Scientist: How does the starting antibody Fv sit on its target, listed as type I-B CRISPR-associated protein Cas8b1/Cst1 from a Gammaproteobacteria bacterium?

Target, possibly a single domain: MKEKYEGSCHCGKVRFEAELDPADALVCDCSICTKKGVVIGRLDEEDFTLLTPLEELTLYQFNKRIAKHYFCPVCGIHTFNRPRSAPERWVVNLRCLAGIDLAAIEPQQIHGSQLD

Starting design: VH: QVQLQQSDAELVKPGASVKISCKASGYTSTNNLAHWAKQKPEQGLEWIGYILLTDGFTKYNEKFKGKATLTADKSSSTAYMQLNSLTSEDSAVYFCKRGTADHWGQGTTLTVSS VL: DIQMTQSPASLSVSVGETVTITCRASENIIRDLAWYQQKQGKSPQLLVYAASRLADGVPSRFSGSGSGTQYSLKINSLQSEDFGSYYCQHTYISPRTFGGGTRLEIK

Colleague: With each chain numbered sequentially, target loop residue E88 is surrounded by heavy-chain L33 and Y50 and light-chain R96. Light-chain I30 rests against target strand residues L26, R42 and I110. Salt bridges join light-chain D32 to target R42 and R89, and heavy-chain D55 to target K68. All structures and binding outcomes here are computed, not measured.

Scientist: Would heavy-chain L33F, Y50D and G99Y together be expected to raise or lower binding?

Colleague: Lower it, most likely. No reliable pose emerges, so the new contacts are unknown. L33 and Y50 both meet target E88 in the parent, and added bulk or an acid may suit that spot poorly.

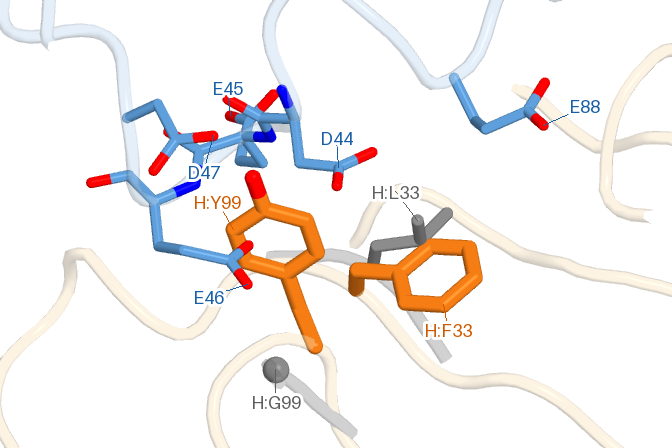
Heavy-chain G99Y and L33F overlaid on the parent's pose, with old side chains gray, new ones orange, and target D44, E45, E46, D47 and E88 blue. Only one of the repeated predictions is pictured each time, with dashes for its possible hydrogen bonds; some don't hold up in repeat predictions, and the text doesn't count them.

Scientist: Does heavy-chain A101R make this a better binder?

Colleague: Yes, by prediction, and it becomes the parent. The alanine has no lasting contact, whereas arginine forms salt bridges with target D44 and D47. Matching this acidic patch apparently outweighs sitting near target K2 and losing some contact between heavy-chain Y50 and target E88.

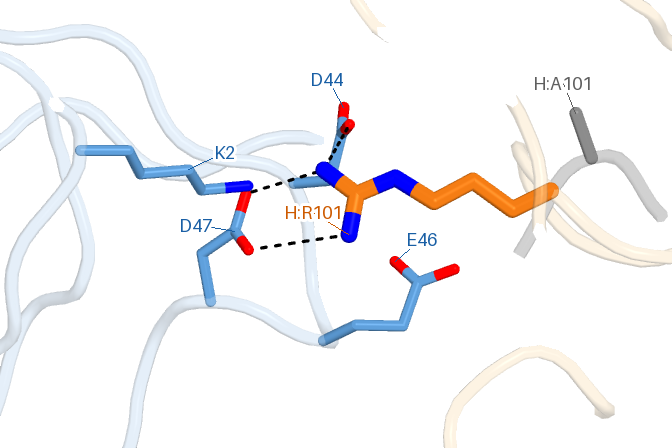
Heavy-chain A101R with target K2, D44, E46 and D47.

Scientist: Would the heavy-chain F57Y design bind better or worse than the parent?

Colleague: Better, as modelled, so it is kept. Phenylalanine lies against target I66, while tyrosine reaches both I66 and P87. Broader coverage of these nonpolar loop residues may explain the gain.

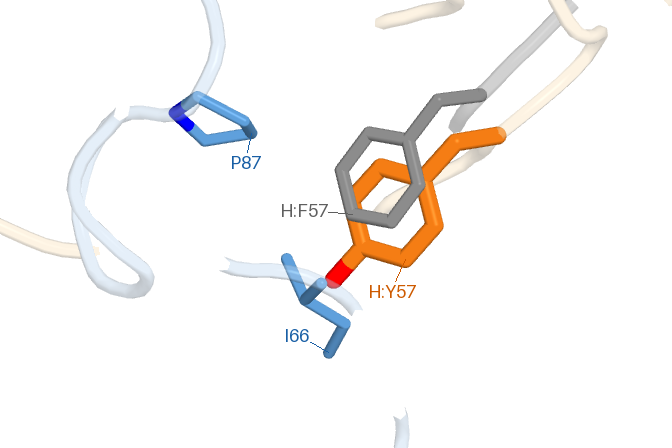
Heavy-chain F57Y with target I66 and P87.

Scientist: Is heavy-chain T100N expected to enhance or reduce affinity?

Colleague: It is expected to do neither, so the parent stays. Threonine rests on target D44, while asparagine hydrogen-bonds to D44 and E88 and leans on E88. The new bonds may only repay the cost of shedding water.

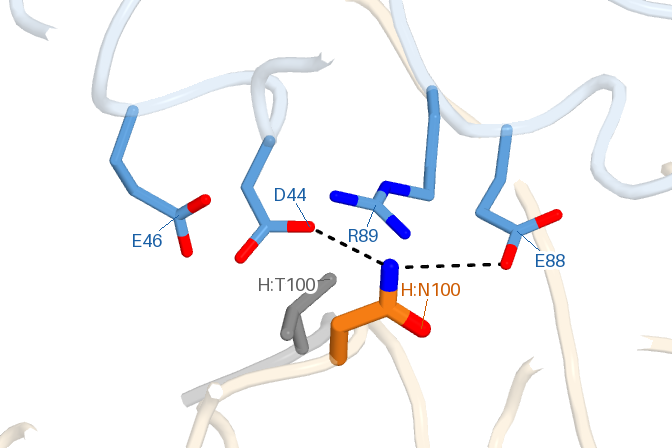
Heavy-chain T100N with target D44, E46, E88 and R89.

Scientist: Would light-chain R53N raise or lower predicted binding?

Colleague: Neither, most likely, and it is set aside. Arginine presses against the similarly charged target K2, which asparagine only grazes. Removing that pairing brings no clear benefit, even with new contacts elsewhere.

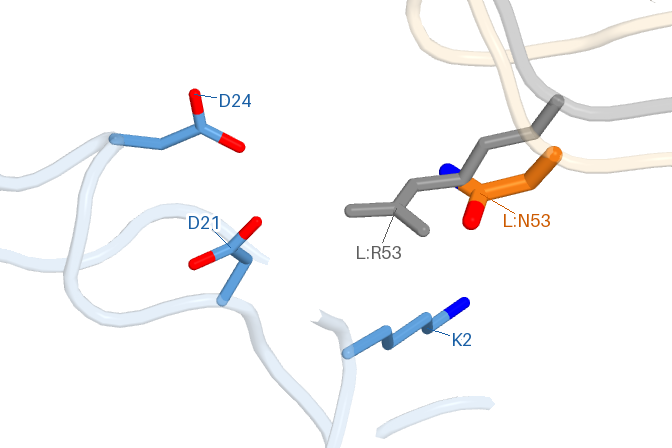
Light-chain R53N with target K2, D21 and D24.

Scientist: Do heavy-chain Y57R and light-chain T91G make a better binder?

Colleague: No, a far worse one in the prediction. Arginine hydrogen-bonds to the backbone of target R65 and I66, but gives up tyrosine's packing on I66 and P87 and brings positive charge near K68. Light-chain position 91 only skims the target either way. I suspect the arginine, though glycine could also loosen its own loop.

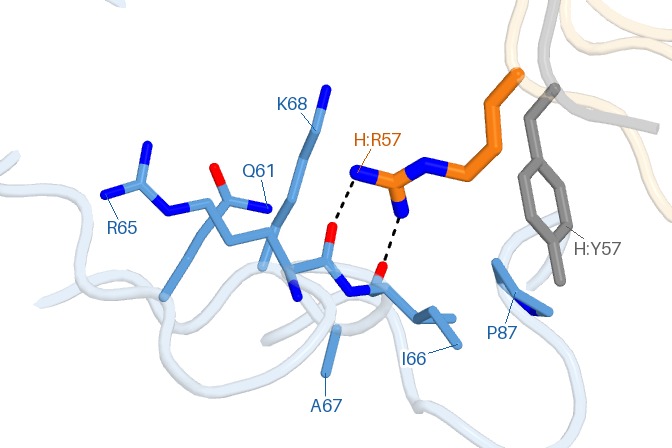
Heavy-chain Y57R with target R65, I66, K68 and P87.

Scientist: Would heavy-chain D55S and D102S with light-chain T91I bind better or worse?

Colleague: Worse than the parent, as computed. D55S removes the salt bridge to target K68, D102S removes an acid near target E46, and position 91 still just brushes target R89. The lost bridge is a plausible cause, but it is not isolated.

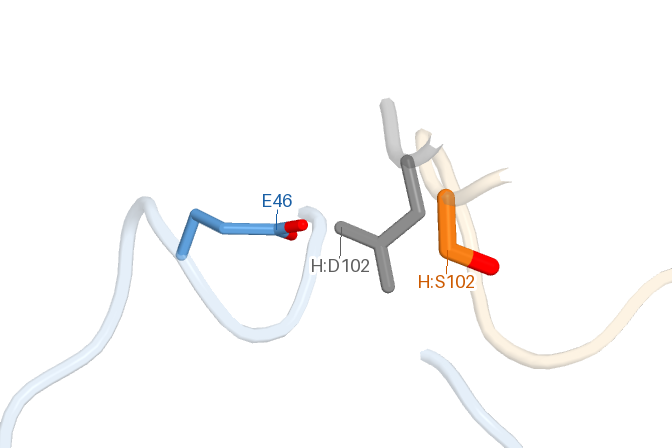
Heavy-chain D102S with target E46.

Scientist: Is light-chain I30K affinity-enhancing or affinity-reducing?

Colleague: It is expected to be strongly reducing. Isoleucine packs against target R42 and I110, and its backbone hydrogen-bonds to R42. Lysine keeps hardly any contact, probably because a positive charge fits badly on a partly nonpolar patch beside an arginine.

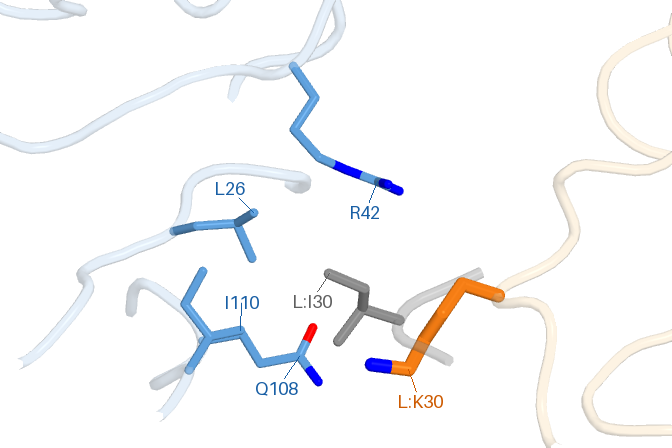
Light-chain I30K with target L26, R42, Q108 and I110.

Scientist: Would light-chain R53A be expected to raise or lower binding?

Colleague: It would likely leave binding unchanged, and the parent stands. Alanine loses both the packing and the like-charge pairing with target K2. As with asparagine, this suggests the arginine contributes little overall.

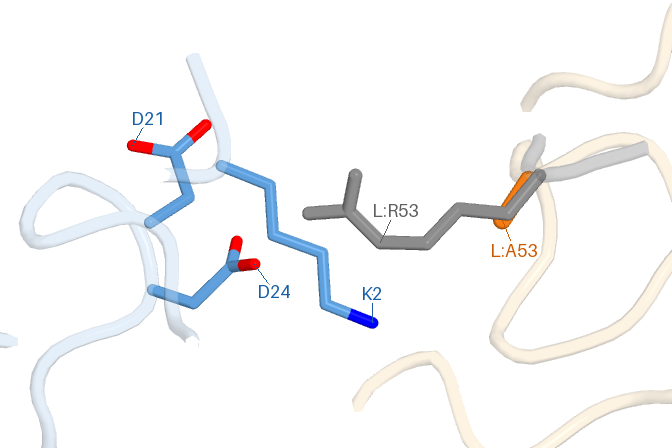
Light-chain R53A with target K2, D21 and D24.

Scientist: Do heavy-chain D55E and T100N with light-chain I30V improve the binder?

Colleague: Yes, they are predicted to, and all three carry forward. Glutamate keeps the bridge to target K68, and asparagine again bonds to target D44 and E88. Valine holds on to target R42 while packing against L26 in place of I110. Since T100N alone is neutral, the gain seems to need at least one of the other mutations.

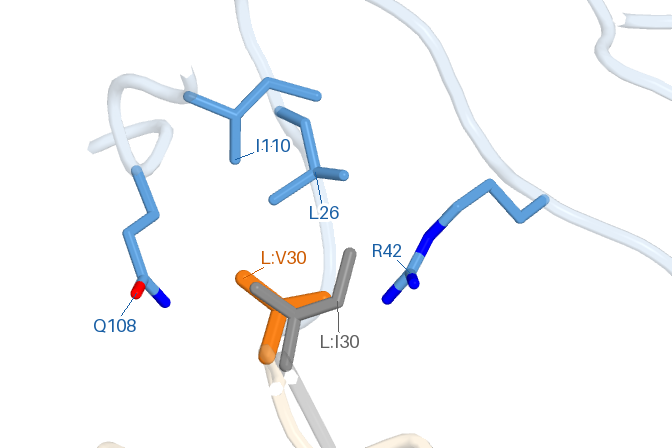
Light-chain I30V with target L26, R42, Q108 and I110.

Scientist: Would the heavy-chain D102G design bind better or worse than this parent?

Colleague: About the same, by prediction, so it is not kept. Aspartate sits near target E46, and glycine makes no stable contact. Any repulsion between the two acids appears to cost little.

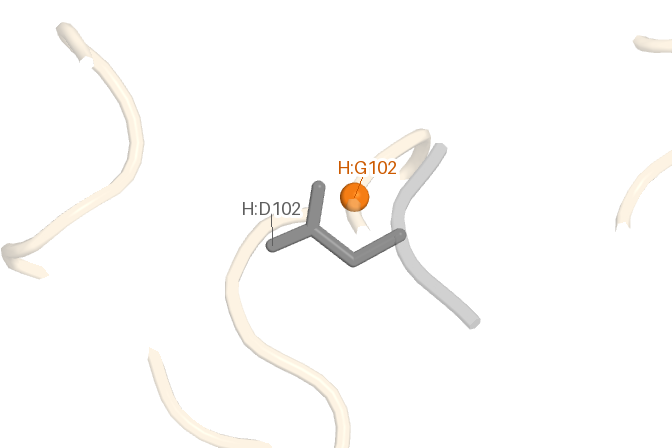
Heavy-chain D102G, with no target residue near enough to draw.

Scientist: Are heavy-chain T30P and L33R expected to enhance or reduce affinity?

Colleague: They are expected to reduce it greatly. Proline loses threonine's faint contact with target E45 and E46. Where leucine packs on target E88, arginine forms a salt bridge and also bonds to the S85 backbone. However, heavy-chain R101 loses its bridges to target D44 and D47. Either mutation might disturb the fit, so a new salt bridge need not mean a net gain.

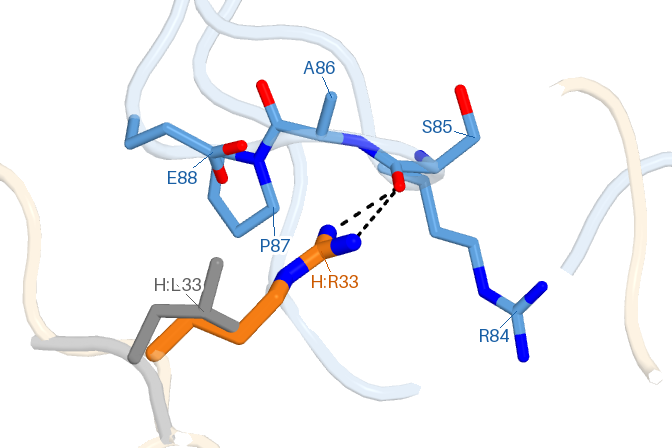
Heavy-chain L33R, with the parent overlaid on the new pose, beside target R84, S85, A86, P87 and E88.

Scientist: Would heavy-chain L53F with light-chain R53N raise or lower predicted binding?

Colleague: Raise it, most likely, giving a new parent. Heavy-chain position 53 has no persistent contact before or after, and the light-chain mutation gives up packing on target K2 and a bridge to D21. Those contacts do not explain the gain. It may be indirect, since heavy-chain S29 and T30 gain hydrogen bonds to target E45 and R82, respectively.

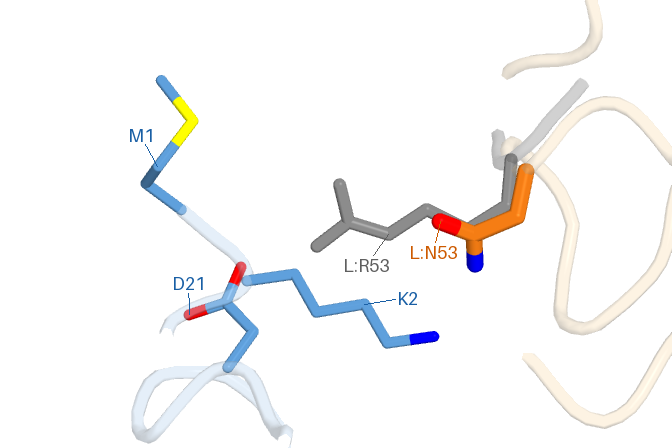
Light-chain R53N with target M1, K2 and D21.

Scientist: Does light-chain Y49Q make a better binder?

Colleague: No, a worse one, as modelled. This framework tyrosine hydrogen-bonds to target K2, whereas glutamine merely brushes D44. Heavy-chain contacts with target E45 and I66 also drop away, so the ring may help steady the whole pose.

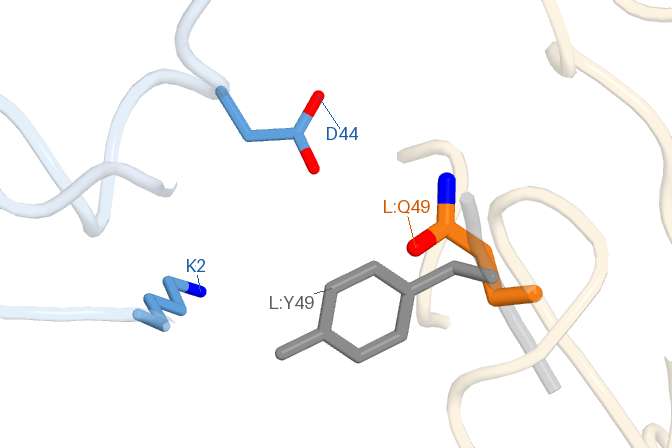
Light-chain Y49Q with target K2 and D44.

Scientist: Would a design with heavy-chain T30D and R101Q bind better or worse?

Colleague: Worse than the parent, by prediction. T30D loses the hydrogen bond to target R82. Glutamine still packs on target D44 and E46 and hydrogen-bonds to D44 and D47, but the D47 salt bridge is gone. That fits a preference for positive charge here, though either mutation could be responsible.

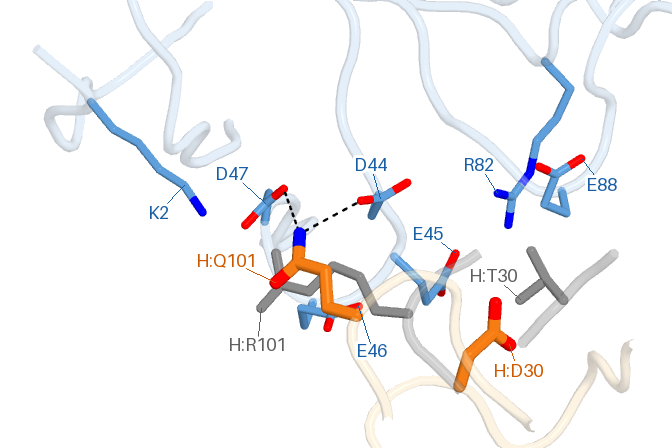
Heavy-chain R101Q and T30D with target D44, E45, E46, D47 and R82.

Scientist: Are heavy-chain S29R, N31D and H35N affinity-enhancing or affinity-reducing?

Colleague: Together they are expected to be neither, so the parent remains. R29 trades hydrogen bonds with target E45 and R82 for a bridge to E46. D31 turns contacts with target K68 and R82 into salt bridges but loses a bond to the P87 backbone, and N35 loses the bond to target E88. Gains and losses may cancel.

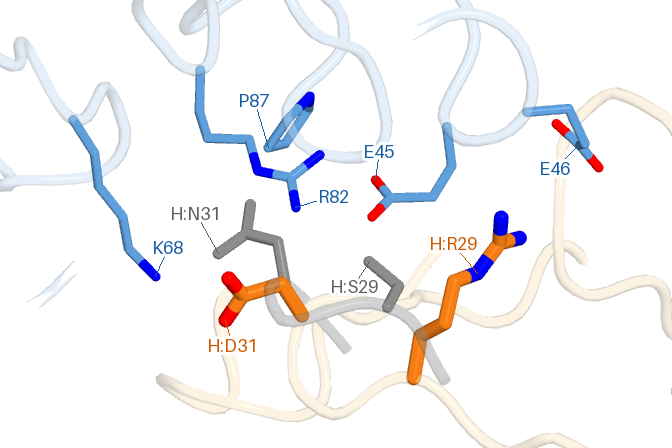
Heavy-chain N31D and S29R with target E45, E46, K68, R82 and P87.

Scientist: Which design is best overall?

Colleague: The one with heavy-chain L53F, D55E, F57Y, T100N and A101R and light-chain I30V and R53N. It is predicted to bind far better than the start, with a confidently modelled interface.

Its sequence: VH: QVQLQQSDAELVKPGASVKISCKASGYTSTNNLAHWAKQKPEQGLEWIGYILFTEGYTKYNEKFKGKATLTADKSSSTAYMQLNSLTSEDSAVYFCKRGNRDHWGQGTTLTVSS VL: DIQMTQSPASLSVSVGETVTITCRASENIVRDLAWYQQKQGKSPQLLVYAASNLADGVPSRFSGSGSGTQYSLKINSLQSEDFGSYYCQHTYISPRTFGGGTRLEIK

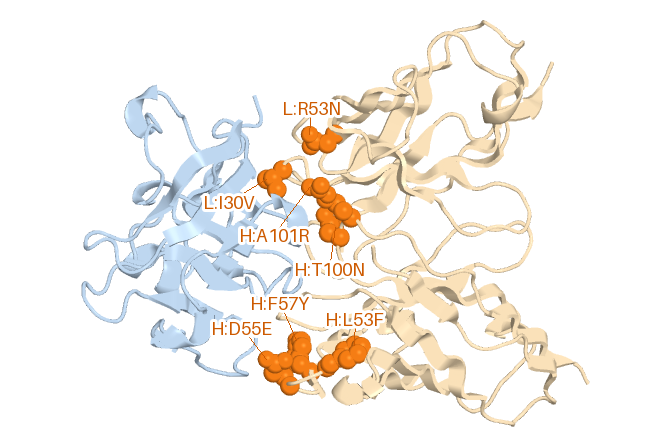
The final complex, with the target pale blue, the binder pale orange and side chains that differ from the start as orange spheres.

Scientist: What does this target want from a binder?

Colleague: The predictions favor arginine at heavy-chain 101 for the acidic patch around target D44 and D47, and tyrosine at heavy-chain 57 against target I66. In the light chain, they favor a branched nonpolar residue at 30 by target L26 and R42, and tyrosine at 49 facing target K2. Combined mutations also suggest keeping an acid at heavy-chain 55 for target K68, and leucine at heavy-chain 33. Light-chain D32 bridges to target R42 and R89, and light-chain R96 to target E88, though neither is tested by mutation.

The predictions argue against lysine at light-chain 30 and, less certainly, arginine at heavy-chain 33 or 57. Light-chain 53 and heavy-chain 102 tolerate change, but simply removing a like-charge pair or adding polar bonds is no assurance of better predicted binding.